User: What surface does this nanobody cover on its target, a GNAT family N-acetyltransferase from Bacillales?

Target: MQRAGGNKSGRAVGYVIIAGLTNPHGSIELMRITISAKGKGYGRRVLRQVKRWAFEEQQAHRLWLDVKEENERALNLYLSEGFVIEGKLRECLKTGERYESLLVLSMLSSEYRD

Starting nanobody: QVQLQESGGGLVQAGGSLRLSCAASGNTSNVYSYGWYRQAPGKERELVASIVSDGSPLYADSVKGRFTISRDNAKNTVYLQMNSLKPEDTAVYYCAAIEVIGGSPYPSQREVKEYWGQGTQVTVSS

Predicted structure:
């Protein structure tokens, strides 16, 4: 989602989109975290704020997301922050001539630590 | 299309208060969330507070307890009440709106469109 006006313009964006807040099963969905071009460490900081908000303030049971299997940077961030891979949606996306898979990751309230 | 206009910035003494307003106009029926972001000189733009229609607000740790985001649906306006201001809060504050335009069953694949205001300067003097 990084098509700001002007290439290399400093659109330093760290926005978050969360869904499922009225989910009766206590599952909160992290739909987007956008990291600025110079946001090294910013994404991790925002993700920690989201985890704290979800488990401490919203009393969620589960925080979950999906990510393209080949998106190694995001995947490594989520894994290093304690998310667990629940499964793989095999070849669920067609992109041009190829198919791509999504990984589903989650964290349970019992696994959350400050 | 959504247009955002911030107002309410200015110069204020440390410990003081300001209220920022973000007037939204255009077709706002599909706006999923509003947020306030800030960018200090030499720093990256960062989230300050975010609000969705059916949830409690999300705040950055640095402003929690001091800032309050709220929405007036009748006026189509989002507010940021900033109390106990510190020199570190000095920045250009931007309003953002996120529209979700795709219906993909996969959260990461839902298409979004983001709209930004022009920004309003907040300067907190010691």
């Amino acid at each position: 989602m990084q098509r700001a006006g002007g290439n290399k313009s400093g659109r330093a964006v760290g926005y978050v989109i969360i869904a499922g807040l009225t989910n009766p099963h206590g599952s909160i969905e992290l739909m987007r975290i956008t990291i600025s071009a110079k946001g090294k460490g910013y994404g991790r900081r925002v993700l920690r704020q989201v985890k704290r908000w979800a488990f401490e303030e919203q009393q969620a049971h589960r925080l979950w997301l999906d990510v393209k299997e080949e998106n190694e940077r995001a995947l490594n961030l989520y894994l290093s922050e304690g998310f667990v891979i629940e499964g793989k949606l095999r070849e669920c996306l067609k992109t041009g001539e190829r198919y791509e898979s999504l990984l589903v990751l989650s964290m349970l309230s019992s696994e959350y630590r400050d | 299309q959504v247009q955002l206009q911030e107002s309410g910035g200015g110069l204020v003494q440390a410990g003081g208060s300001l209220r920022l307003s973000c007037a939204a106009s255009g077709n706002t029926s599909n706006v999923y969330s509003y947020g306030w972001y800030r960018q200090a000189p030499g720093k990256e733009r960062e989230l300050v507070a975010s609000i969705v229609s059916d949830g409690s607000p999300l705040y950055a740790d640095s402003v929690k307890g001091r800032f309050t985001i709220s929405r007036d649906n009748a006026k189509n306006t989002v507010y940021l009440q900033m109390n106990s201001l510190k020199p570190e809060d000095t920045a250009v504050y931007y309003c953002a709106a996120i529209e979700v335009i795709g219906g993909s069953p996969y959260p990461s694949q839902r298409e979004v469109k983001e709209y930004w205001g022009q920004g309003t300067q907040v300067t907190v003097s010691s």

Expert: It covers several target strands, including the one from Gly14 to Ile18, and a helical face around Trp53. Every structure and binding verdict here is computed, not measured. Numbering is sequential along each chain, with no antibody scheme. Each candidate changes the template, the best nanobody so far, and is compared with it.

User: Tyrosine 32 to arginine, aspartate 54 to serine. In CDR1, Tyr32 lies against target Ile17, Ile18 and Ala19; in CDR2, Asp54 grazes target Leu21. Keep or toss, binding-wise?

Expert: Keep both; predicted binding improves. Arg32 only brushes that stretch and loses a hydrogen bond, but binder Arg45 and Ser56 gain bonds to target Ala4 and Trp53. Neither change can be credited alone.

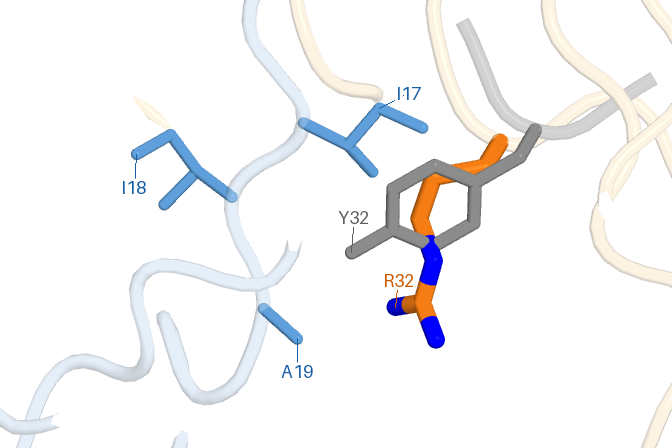
Tyrosine 32 to arginine beside target Ile17, Ile18 and Ala19, with the old side chain gray, the new orange and the target blue. Throughout, dashed lines are the polar contacts of just the one model drawn; the text counts only contacts that most of the models share.

User: Are arginine 32 to tyrosine, valine 52 to threonine and lysine 113 to glutamate favourable together? Arg32 skims that same stretch, Val52 touches target Leu21, and Lys113 has no steady partner.

Expert: Unfavourable, as modelled. Tyr32 and Glu113 find contacts, but Thr52 merely grazes target Ile18, and binder Ser56 loses its bonds to target Trp53. The CDR2 losses may outweigh the gains.

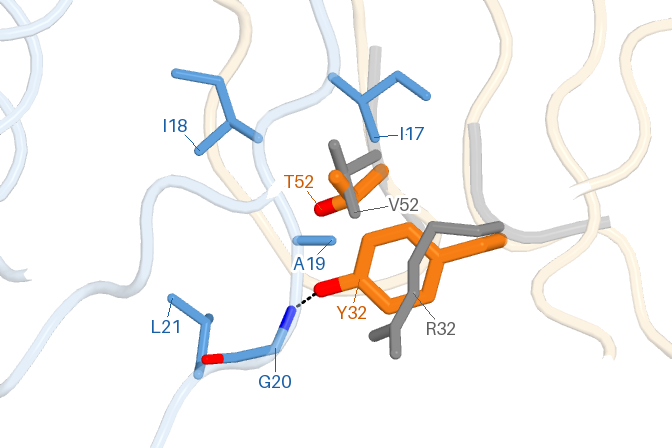
Arginine 32 to tyrosine and valine 52 to threonine, along target Ile17 to Leu21.

User: Binder Ser56 hydrogen-bonds to target Trp53 and Gln58. Does serine 56 to leucine make it stickier?

Expert: Yes, predicted stickier, so it joins the template. The nanobody shifts, and Leu56 rests against target Val50 and Trp53. This nonpolar patch probably suits leucine better than a small hydroxyl.

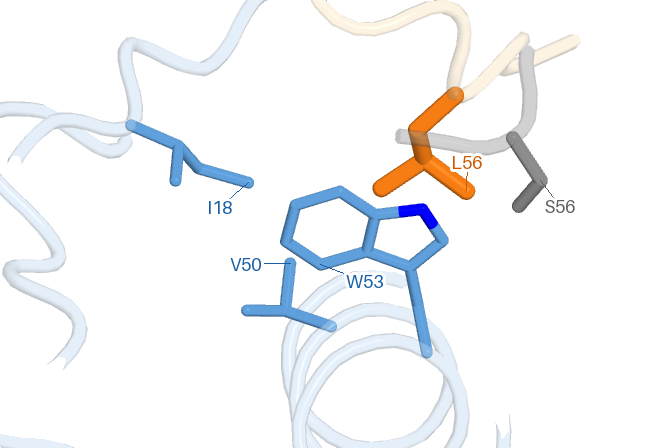
Serine 56 to leucine near target Val50 and Trp53, with the old binder overlaid on the new pose.

User: In CDR3, Arg110 forms a salt bridge with target Glu29 and touches Met31. Arginine 110 to leucine: keep or toss?

Expert: Toss; computed binding worsens. Leucine retains target Met31 and a backbone bond to target Arg32, so the missing charge is the likely cost.

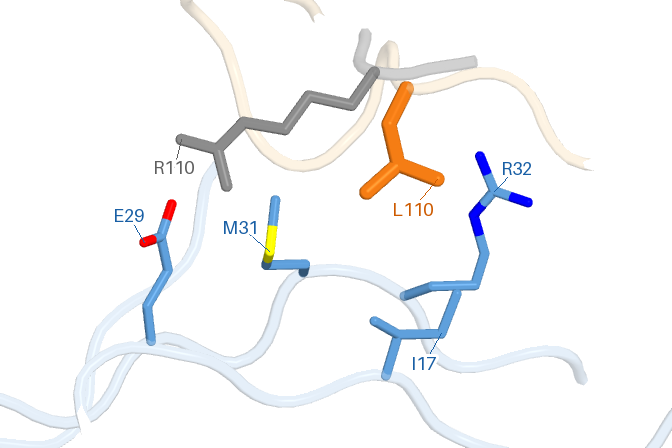
Arginine 110 to leucine, with target Glu29, Met31 and Arg32.

User: Glu114, in CDR3, contacts target Arg11 and Ala12. Is glutamate 114 to aspartate favourable or unfavourable?

Expert: Neither; it looks neutral in the model, and the template stands. The shorter acid still hydrogen-bonds to the backbone of target Ala12.

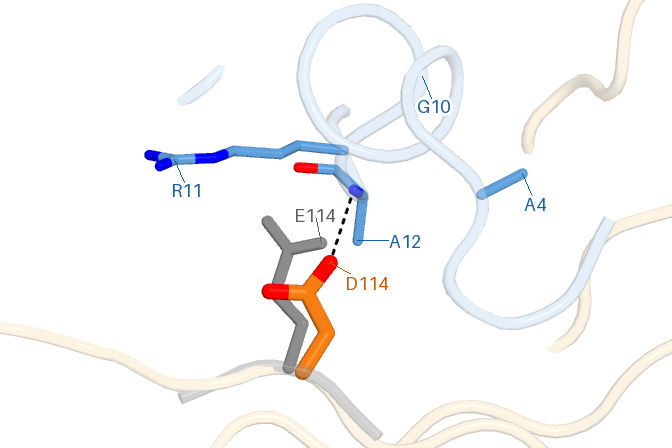
Glutamate 114 to aspartate, with target Arg11 and Ala12.

User: Ser33, in CDR1, skims target Tyr15 and Val16. Is serine 33 to valine stickier?

Expert: No, predicted about equally sticky. Val33 and binder Leu58 now meet target Tyr15, without evident benefit.

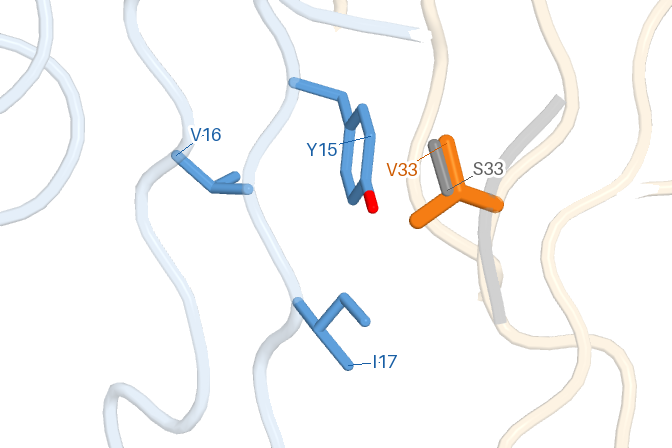
Serine 33 to valine, with target Tyr15 and Val16.

User: Arginine 110 to asparagine, at the salt bridge to target Glu29: keep or toss?

Expert: Toss; predicted binding worsens greatly, and the nanobody cannot be placed reliably. Asparagine lacks both the charge and the nonpolar reach toward target Met31, which may explain why it fares worse than leucine.

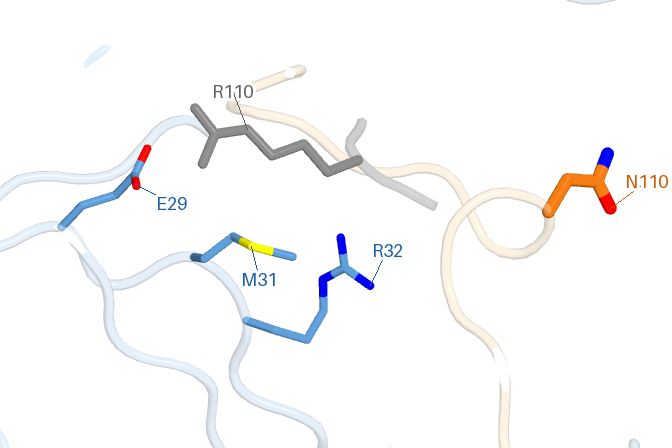
Arginine 110 to asparagine, overlaid on the earlier pose near target Glu29, Met31 and Arg32.

User: State whether glutamate 114 to asparagine, against target Arg11 and Ala12, is favourable.

Expert: It is computed to be neutral. Asn114 only brushes that loop, suggesting the acid contributes little.

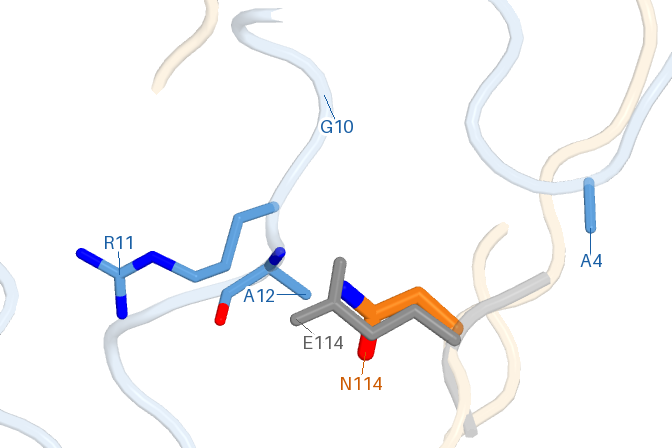
Glutamate 114 to asparagine, with target Gly10, Arg11 and Ala12.

User: The hydroxyl of CDR3's Ser108 bonds to target Asp66. Does serine 108 to alanine make the binder stickier?

Expert: No, less sticky by prediction. The backbone bonds survive, pointing to the lost hydroxyl, a good donor for a carboxylate.

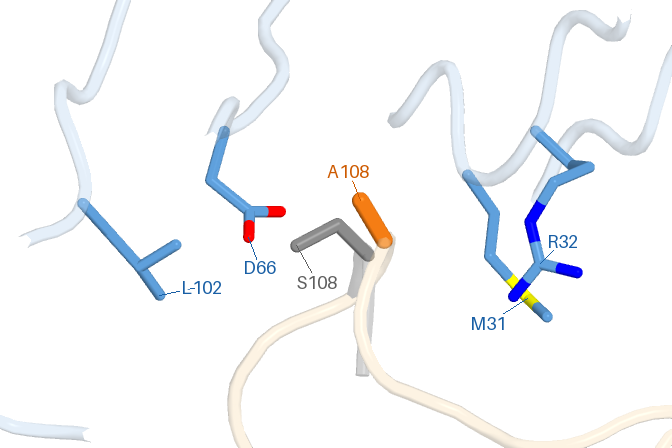
Serine 108 to alanine, with target Arg32 and Asp66.

User: Binder Pro107 nestles among target Glu29, Met31, Trp64 and Asp66. Proline 107 to methionine: keep or toss?

Expert: Toss; modelled binding weakens. Methionine reaches similar partners, but binder Ser108 loses its backbone bond to target Arg32. Proline's rigidity may hold the loop in shape.

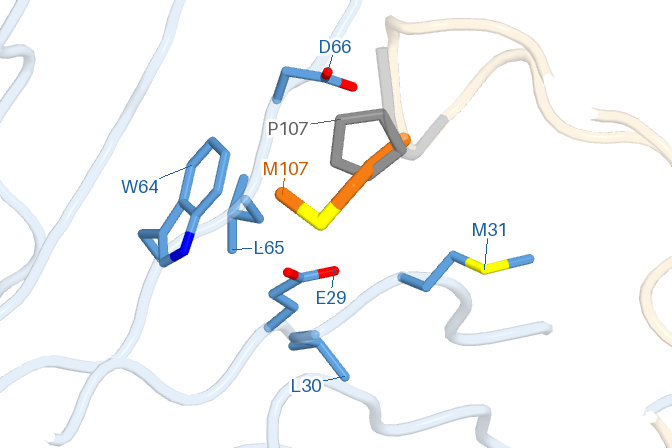
Proline 107 to methionine, with target Glu29, Met31, Trp64 and Asp66.

User: Leucine 58 to isoleucine, valine 100 to isoleucine, arginine 110 to methionine: favourable? Leu58 touches target Val16, Val46 and Gln49, Val100 touches target Ile17 and Met31, and Arg110 pairs with target Glu29.

Expert: Predicted unfavourable. Ile100 keeps its partners, Ile58 loses target Val16, and Met110 loses target Glu29 and Met31. That fits the other arginine replacements, though this candidate isolates no cause.

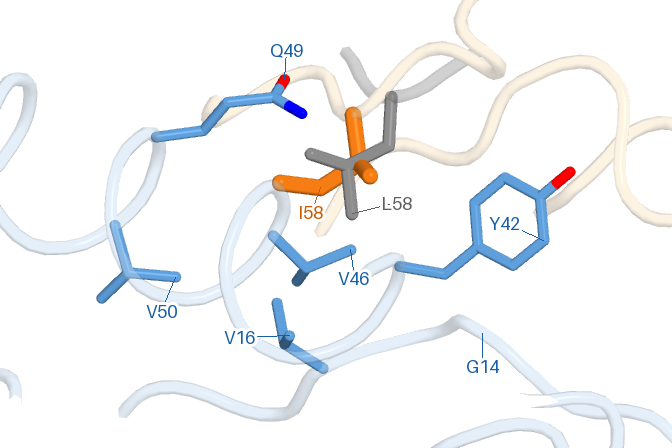
Leucine 58 to isoleucine, with target Val16, Val46 and Gln49.

User: Serine 54 to glycine, proline 57 to lysine, glutamate 114 to aspartate: stickier? Ser54 meets target Leu21 and Trp53, Pro57 grazes target Gln49, and Glu114 meets target Arg11 and Ala12.

Expert: Yes, predicted stickier; all three enter the template. Gly54's backbone bonds to target Trp53, binder Val52 gains target Ile17 and Ile18, and Lys57 stays peripheral. Asp114 was neutral alone, so the CDR2 changes probably matter more, perhaps by letting the loop settle.

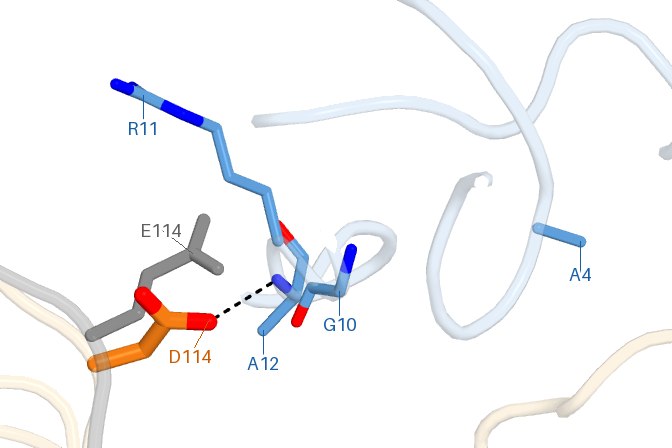
Glutamate 114 to aspartate, beside target Gly10, Arg11 and Ala12.

User: Binder Arg32 now leans on target Ile17. Arginine 32 to isoleucine: keep or toss?

Expert: Toss; expected binding worsens. Ile32 keeps that contact, but binder Val52 and Leu58 lose some packing, so the cost may be indirect.

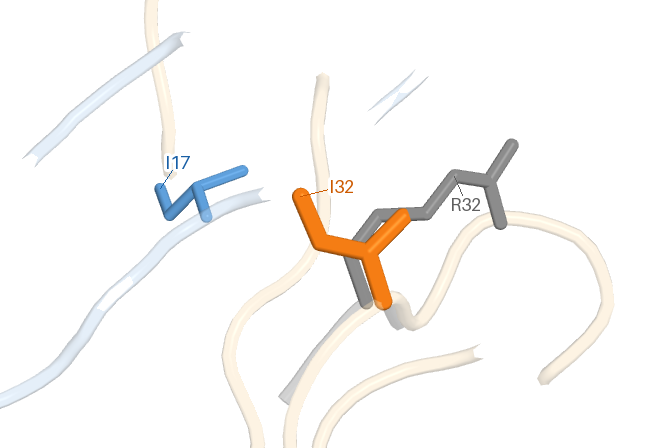
Arginine 32 to isoleucine, with target Ile17.

User: Are valine 100 to leucine, tyrosine 106 to alanine and aspartate 114 to isoleucine favourable? Val100 touches target Ile17 and Met31, Tyr106 covers target Leu89, Cys92, Leu93 and Leu102, and Asp114 bonds to target Ala12.

Expert: Unfavourable, by prediction. The pose moves, Leu100 loses target Ile17, Ile114 loses the bond, and Ala106 scarcely reaches the hydrophobic patch. Removing the ring is a plausible cause, though not isolated.

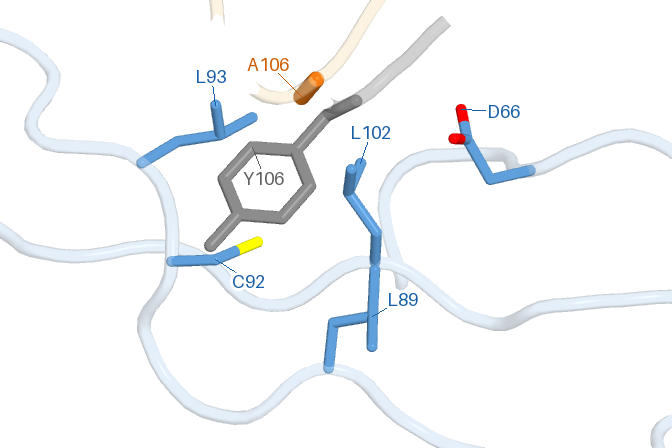
Tyrosine 106 to alanine, with target Leu89, Cys92, Leu93 and Leu102.

User: Does leucine 58 to phenylalanine, against target Val16, Val46 and Gln49, make it stickier?

Expert: No, about equally sticky as modelled. The ring meets the same partners, so extra bulk seems merely tolerated.

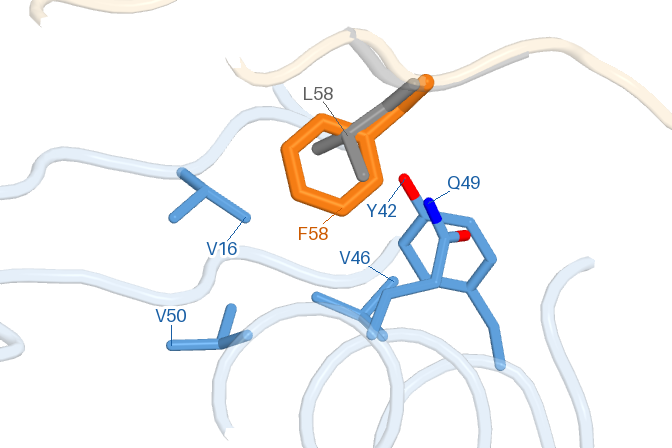
Leucine 58 to phenylalanine, with target Val16, Val46 and Gln49.

User: Binder Gly54 has that backbone bond to target Trp53. Glycine 54 to isoleucine: keep or toss?

Expert: Either; predicted binding hardly moves, and glycine stays. Ile54 lies against target Leu21 and Trp53, perhaps offsetting packing lost by binder Val52 and Leu56.

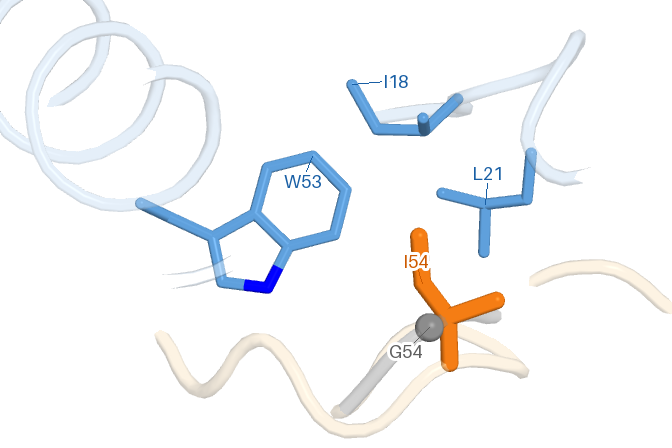
Glycine 54 to isoleucine, with target Leu21 and Trp53.

User: Isoleucine 98 to tyrosine, tyrosine 106 to phenylalanine, aspartate 114 to glutamate: favourable or unfavourable? The old residues touch target Tyr15, the Leu89 patch and Ala12, respectively.

Expert: Neither, as computed. Tyr98 and Phe106 keep those partners, while Glu114 has no steady one. The ring at 106 apparently serves without its hydroxyl.

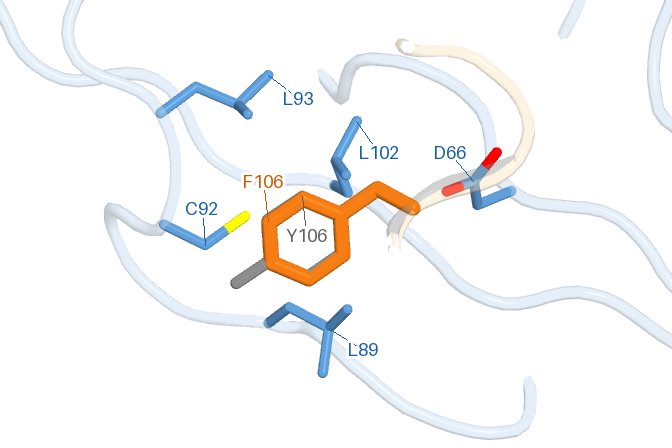
Tyrosine 106 to phenylalanine, with target Leu89, Cys92, Leu93 and Leu102.

User: Arginine 32 to tyrosine, glycine 54 to aspartate, leucine 56 to serine: stickier? Binder Arg32 touches target Ile17, Gly54 bonds to target Trp53, and Leu56 covers target Val50 and Trp53.

Expert: No, predicted far less sticky. With these starting residues restored, the pose shifts: Tyr32 bonds to target Ile18, Asp54 to target Thr22, and Ser56 meets target Leu21. Losing leucine's hold on the helix probably contributes.

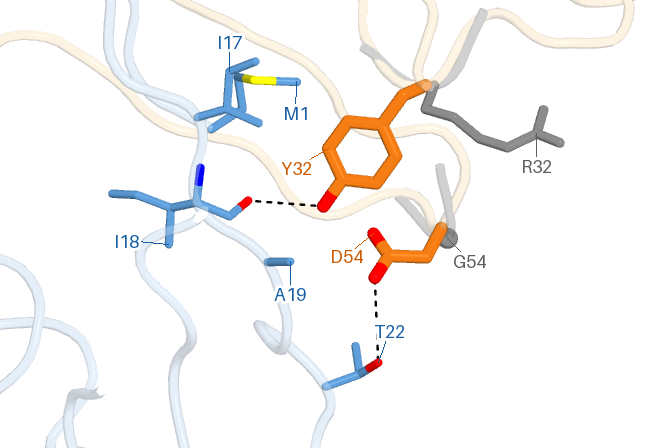
Arginine 32 to tyrosine and glycine 54 to aspartate near target Ile17, Ile18 and Thr22, with the old binder overlaid on the new pose.

User: Which design is best overall?

Expert: The current template, predicted to bind far better than the start. It carries Arg32, Gly54, Leu56, Lys57 and Asp114.

Final nanobody: QVQLQESGGGLVQAGGSLRLSCAASGNTSNVRSYGWYRQAPGKERELVASIVSGGLKLYADSVKGRFTISRDNAKNTVYLQMNSLKPEDTAVYYCAAIEVIGGSPYPSQREVKDYWGQGTQVTVSS

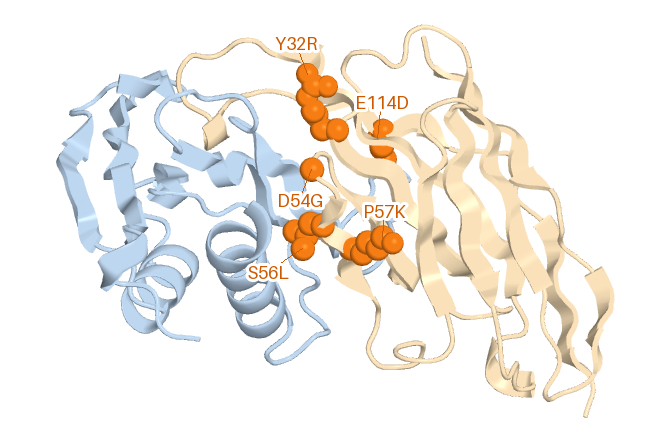
The final complex, with the target pale blue, the binder pale orange and changed side chains as orange spheres.

User: What does this target want from a binder?

Expert: In CDR3, the predictions favour an aromatic ring at 106 for the target's leucine-rich patch, proline at 107, serine at 108 for target Asp66, and arginine at 110 for target Glu29. In CDR2, they favour leucine at 56 against target Val50 and Trp53, with nonpolar neighbours at 52 and 58. Binder positions 33, 54 and 114 tolerate some variety. The predictions argue against isoleucine at 32, serine at 56, removing the hydroxyl at 108, and uncharged residues at 110, especially asparagine.